# Substitutions in a minibinder against the antitoxin HigA

The target was a bacterial addiction module antidote protein of the HigA family, or possibly one domain of it.

Target sequence: MFKNGMRPVHPGECLREDYLLPLQMSVAALAKALGLPLTRVEDIVGERCGLTNDTVTRLARYFDTTPQFWMALQAEYDLRVAEIEDEVRWMNRCKSSRLPLKLLY

Starting binder, 81 residues: SAEDLVKEEEKEGKQLVKDLVDSGKASLRDIFEAVRALFKEYVPKIVEELKDDPERTKKVLMMFLKVLNEILEPVLEMEKQ

Modelled complex:
């Protein structure tokens, strides 16, 4: 379908690998630091949900970063997911009667 | 020193972005991932340098992460254009 290097990078991956892992900080500790429910932070780090504006604000405050960084991560992820979905839909649009020209030949 | 490592990381990160942009061959995603990979190489160096001072280790790693953010934010913003 698409190569590993083309995979979208979820903000939760960045949070987990670039922030929590180097700081040796648990998800529970982050949830307490942000004042958010543990389950919310678990879902973000597990890549099951994205960042809300509220979460962005809390992350920026805690890590002393700009909220624009976290917003841009989410936006880049959403854009890349949409691009992949369009590619898949294009490949499947003629599944029953027509295929893209390259697949017919 | 640990602070010197953070300064080195900033210099190398900024140069890496410049080189990849100037090449005209790297996508913004490639640049984003390359900077992340570079920064990950510095984390063990910082942790080892400061292993006897956990409070200072955390402080320096927070500064390190702030530098990472400052380098990556403009790269991510290029995607909007």

The site combined hydrophobic target residues, including Tyr19, Leu23 and Phe69, with an acidic patch formed by Glu13, Glu17 and Asp18. The binder met it with helices 2 and 3. All structures and binding outcomes described here were computed predictions, not measurements.

## Helix 3 and its surroundings

Round 1 made E79D in helix 3, where the glutamate had no steady target contact. Expected binding was about the same, and the starting design remained the current lead. Asp79 lay against the target's Glu76, an unpromising pairing of like charges.

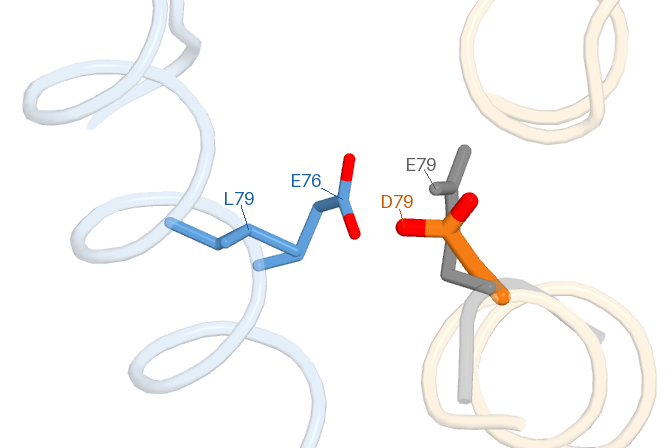
E79D near target Glu76 and Leu79, with the old side chain gray, the new one orange and target residues blue. The close-ups each come from a single predicted structure, whose polar contacts are dashed; the description keeps to bonds found in a majority of the models.

Round 2 tried N69A at a helix 3 asparagine that packed against target Thr65 and Phe69. The variant was expected to be a far stronger binder and became the current lead. Ala69 kept both contacts, while binder Glu33 gained a salt bridge to target Arg7. A small nonpolar side chain probably fitted here without the cost of burying an amide.

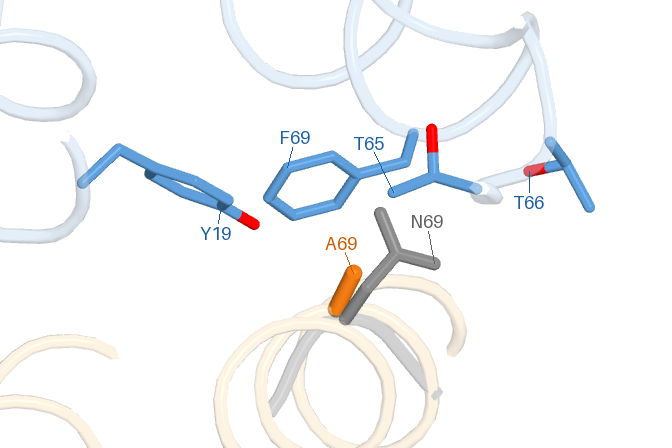
N69A among target Tyr19, Thr65, Thr66 and Phe69.

In round 3, F64L replaced a helix 3 phenylalanine with no lasting target contact. Predicted binding hardly moved, and the substitution was dropped. Leu64 also stayed out of the interface.

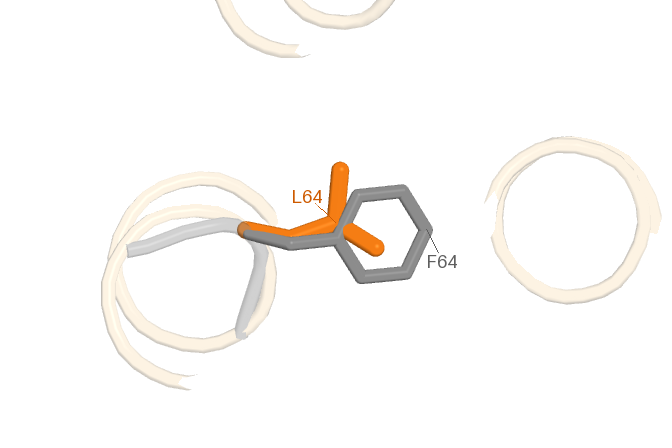
F64L, with no target residue close enough to draw.

Round 4 paired E33I in helix 2 with E79M. Glu33 had formed the bridge to target Arg7, and Glu79 had touched target Leu79 near the acidic Glu76 and Glu83. The pair was expected to bind about as well as the current lead and was not kept. Ile33 lost the bridge and Met79 rested on target Glu76. Either the bridge mattered little or the changes offset each other.

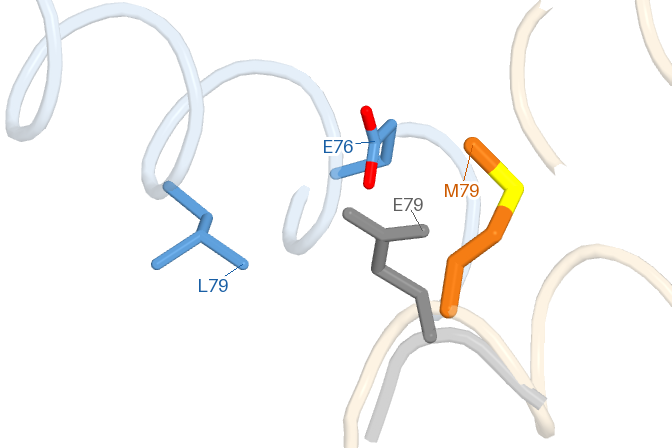
E79M beside target Glu76 and Leu79.

## The middle of the interface

Round 5 combined F32Y in helix 2 with M62W in helix 3. Phe32 had contacted target Val9, Cys14 and Leu73, and Met62 had met target Leu23, Tyr62 and Phe63. A weaker binder was expected, so the current lead stood. Tyr32 gained a hydrogen bond to target Asp18 but left Leu73, while Trp62 kept the methionine's partners. Burying a hydroxyl or adding bulk could each have been responsible.

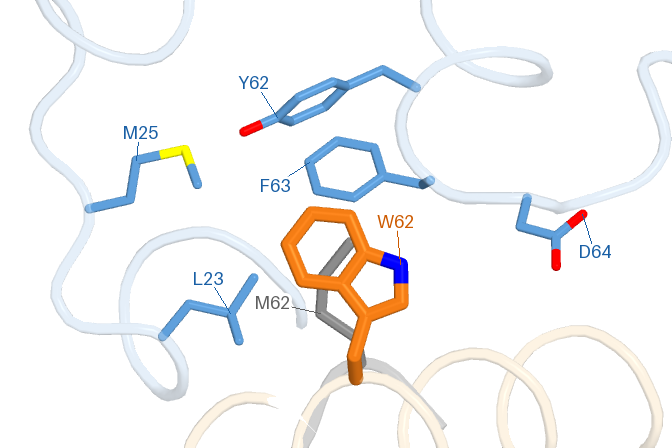
M62W with target Leu23, Met25, Tyr62, Phe63 and Asp64.

The substitution in round 6 was L65F, at a helix 3 leucine resting on target Tyr19 and Leu23. This design was expected to be a far weaker binder and was discarded. Phe65 additionally reached target Asp18 and Pro22, but binder Phe32 lost target Val9 and binder Glu33 lost its salt bridge. The larger ring may have disturbed the seating of helix 2.

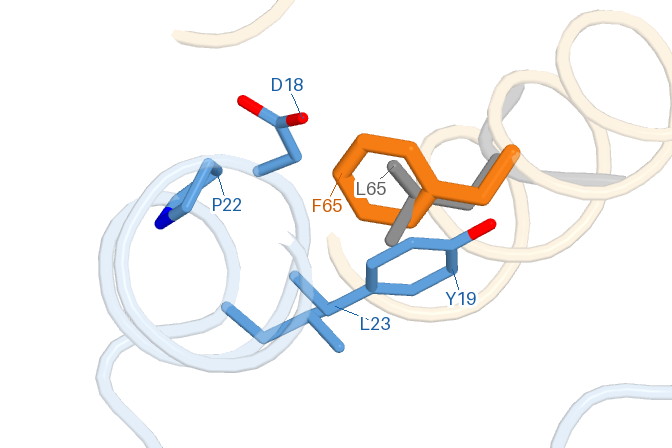
L65F against target Asp18, Tyr19, Pro22 and Leu23.

Round 7 introduced L68H in helix 3, where leucine only grazed target Asp18. Expected to be a stronger binder, the variant became the current lead, carrying N69A and L68H. His68 packed against target Asp18 and Tyr19 and hydrogen-bonded to the tyrosine, suggesting that a polar ring suited this partly polar spot. Binder Arg29 also gained a salt bridge to target Glu13 and a hydrogen bond to the backbone of Pro8, although binder Glu33 lost its bridge.

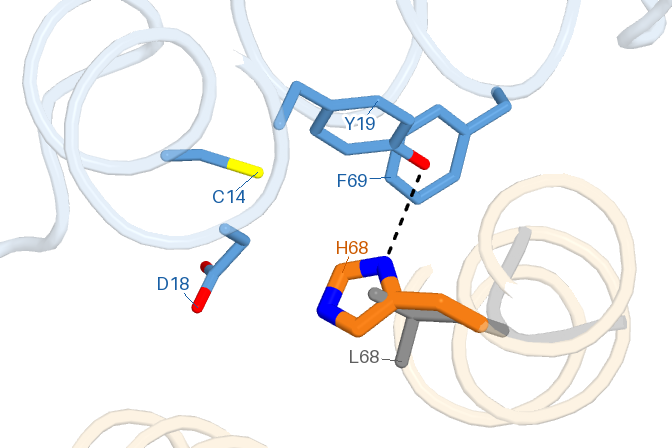
L68H near target Cys14, Asp18, Tyr19 and Phe69.

## The acidic patch and its neighbours

Round 8 made R29K in helix 2. Arg29 had lain along target Met6, Arg7 and Val9, hydrogen-bonded to the backbone of Arg7 and Pro8, and paired with Glu13. The result was expected to be a weaker binder and was set aside. Lys29 retained only target Val9 and the salt bridge. Charge alone seemed insufficient, probably because lysine lacks arginine's broad array of hydrogen-bond donors.

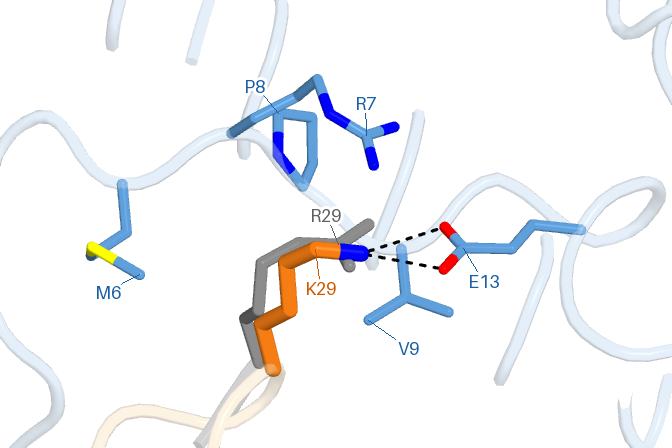
R29K beside target Met6, Arg7, Pro8, Val9 and Glu13.

H68K and M78A came together in round 9. His68 had engaged target Asp18 and Tyr19, whereas Met78, also in helix 3, only brushed target Phe2. Weaker binding was expected, and neither was carried forward. Lys68 formed a salt bridge with target Asp18 but lost Tyr19, and Ala78 remained marginal. Losing the tyrosine contact was the likelier cause, though the pair did not isolate it.

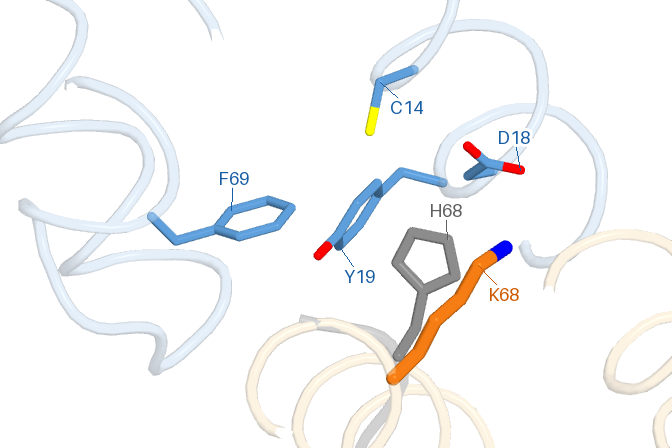
H68K with target Cys14, Asp18, Tyr19 and Phe69.

Round 10 tested R36F at a helix 2 arginine that formed salt bridges with target Glu13 and Asp18 and leaned on Glu17. The prediction was for a far weaker binder, leaving the current lead in place. Phe36 touched target Asp18 and Tyr19, and binder His68 lost its hold on both. The ring could not compensate the acidic patch and apparently displaced the histidine too.

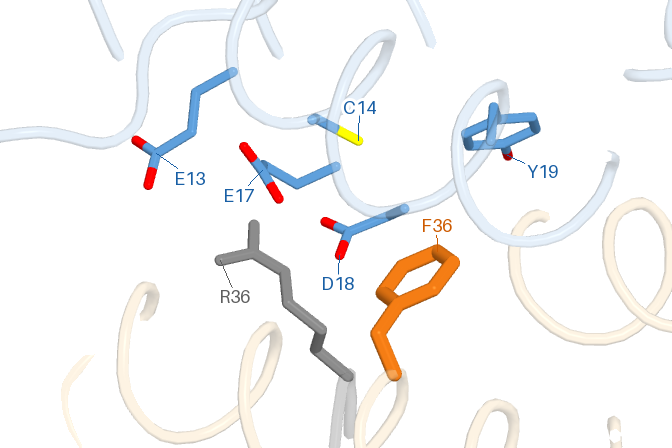
R36F among target Glu13, Cys14, Glu17, Asp18 and Tyr19.

Round 11 joined L28R in helix 2 with L65N. Leu28 had touched target Glu76, while Leu65 had packed against target Tyr19, Pro22 and Leu23, with a backbone hydrogen bond to Tyr19. This variant was expected to be a much weaker binder and was dropped. The pose shifted, with Arg28 forming a salt bridge to target Glu76 and Asn65 keeping only its packing on Tyr19. Lost hydrophobic contact was a plausible cause, but the new arginine may also have pulled the binder out of position.

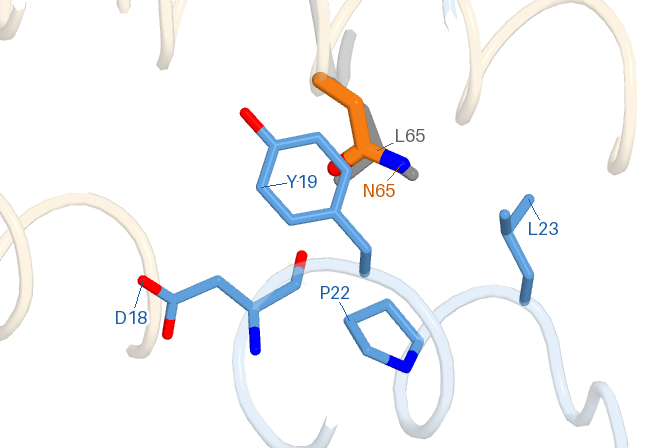
L65N near target Asp18, Tyr19, Pro22 and Leu23.

In round 12, L61Q changed a helix 3 leucine touching target Leu23, and H68L changed the histidine at target Asp18 and Tyr19. The combination was expected to be a weaker binder and was not retained. Gln61 still met target Leu23, and Leu68 touched Tyr19 without a hydrogen bond. Reversing round 7 could have explained the decline, with the glutamine's share unresolved.

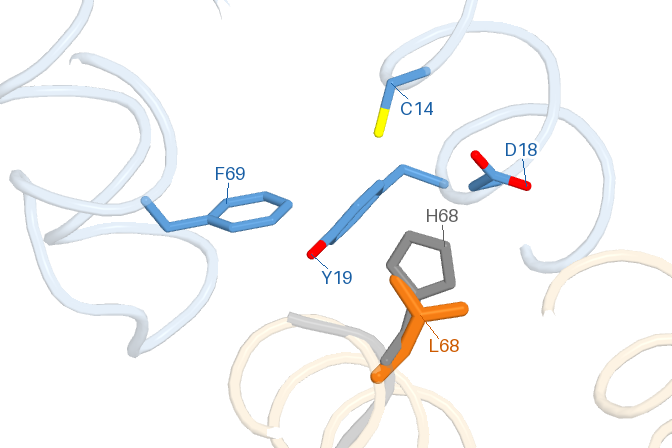
H68L beside target Cys14, Asp18, Tyr19 and Phe69.

## The rim and the charged contacts

Round 13 combined F64L, at a position away from the target, with E79M, whose glutamate now touched target Phe2 and Glu76. Expected binding was essentially unchanged, so the current lead stayed. Leu64 found no steady partner, and Met79 lay on target Glu76. Removing the like-charge pairing brought no evident benefit.

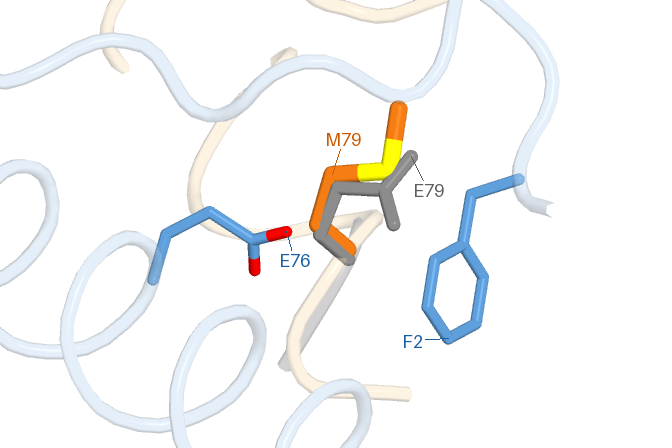
E79M with target Phe2 and Glu76.

Round 14 made R36Y and E73S. Arg36 had bridged target Glu13 and Asp18, while Glu73 in helix 3 had hydrogen-bonded to target Thr66 and packed against Gln68 and Phe69. A far weaker binder was expected, and both were discarded. The variant could not be placed reliably on the target, so its contacts were unknown. The outcome echoed the loss of arginine in round 10, but E73S may have contributed.

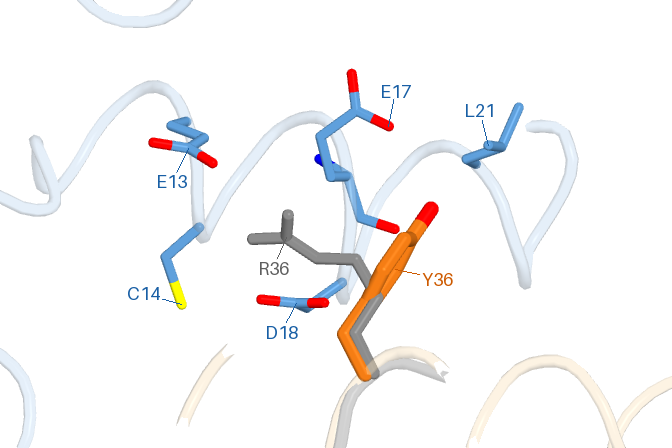
R36Y, laid onto the earlier design's pose, with target Glu13, Cys14, Glu17, Asp18 and Leu21.

Round 15 applied R29E to the arginine that held the target's Met6 to Val9 loop and Glu13. The design was expected to be a weaker binder and was not adopted. Glu29 touched only target Met6, and binder His68 lost its hydrogen bond to target Tyr19. As with lysine, the missing backbone hydrogen bonds probably mattered, and here the salt bridge was gone as well.

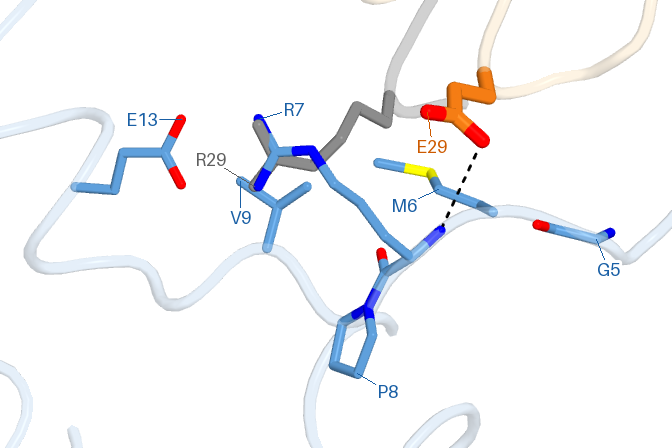
R29E near target Gly5, Met6, Arg7, Pro8, Val9 and Glu13.

Round 16 paired E9F in helix 1 with K80L in helix 3, neither of which replaced a residue in steady contact with the target. The variant was expected to be a stronger binder and became the current lead. Phe9 stayed out of the interface, Leu80 settled against target Ala72, Ala75 and Glu76, and binder Phe39 reached target Pro22. Leucine covering the small alanines was the likelier source of the gain, though neither substitution was tested alone.

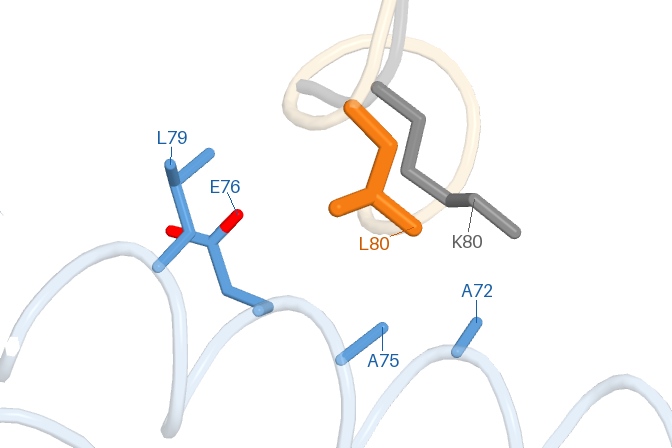
K80L against target Ala72, Ala75, Glu76 and Leu79.

## The whole interface

The best design carried E9F, L68H, N69A and K80L and was expected to be a far stronger binder than the start.

Final sequence: SAEDLVKEFEKEGKQLVKDLVDSGKASLRDIFEAVRALFKEYVPKIVEELKDDPERTKKVLMMFLKVHAEILEPVLEMELQ

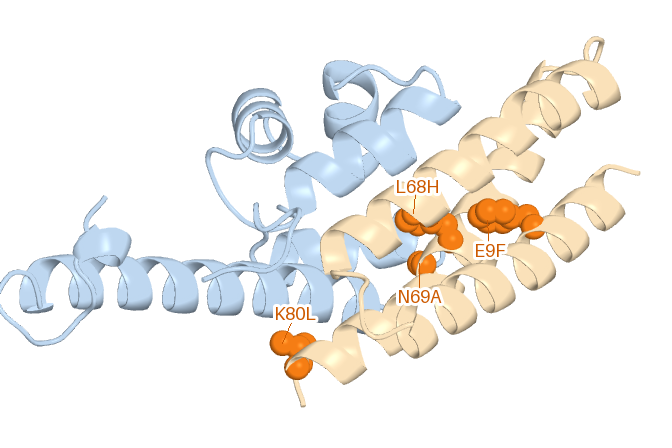
The final complex, with the target pale blue, the binder pale orange and side chains that differ from the start as orange spheres.

On binder helix 2, the predictions favored Arg36 against the target's acidic patch and Arg29 along its loop backbone. On helix 3, they favored leucine at 65, a small alanine at 69 and histidine at 68, although the histidine retained only its contact with target Asp18 in the final model. Paired substitutions gave more tentative support to hydrophobic Leu80 and to keeping binder Leu28, Phe32, Leu61, Met62 and Glu73. Binder positions 33, 64 and 79 tolerated the changes tried. The predictions argued against aromatic rings at 36, lysine or glutamate at 29, and a bulky ring or, less certainly, a short polar side chain at 65.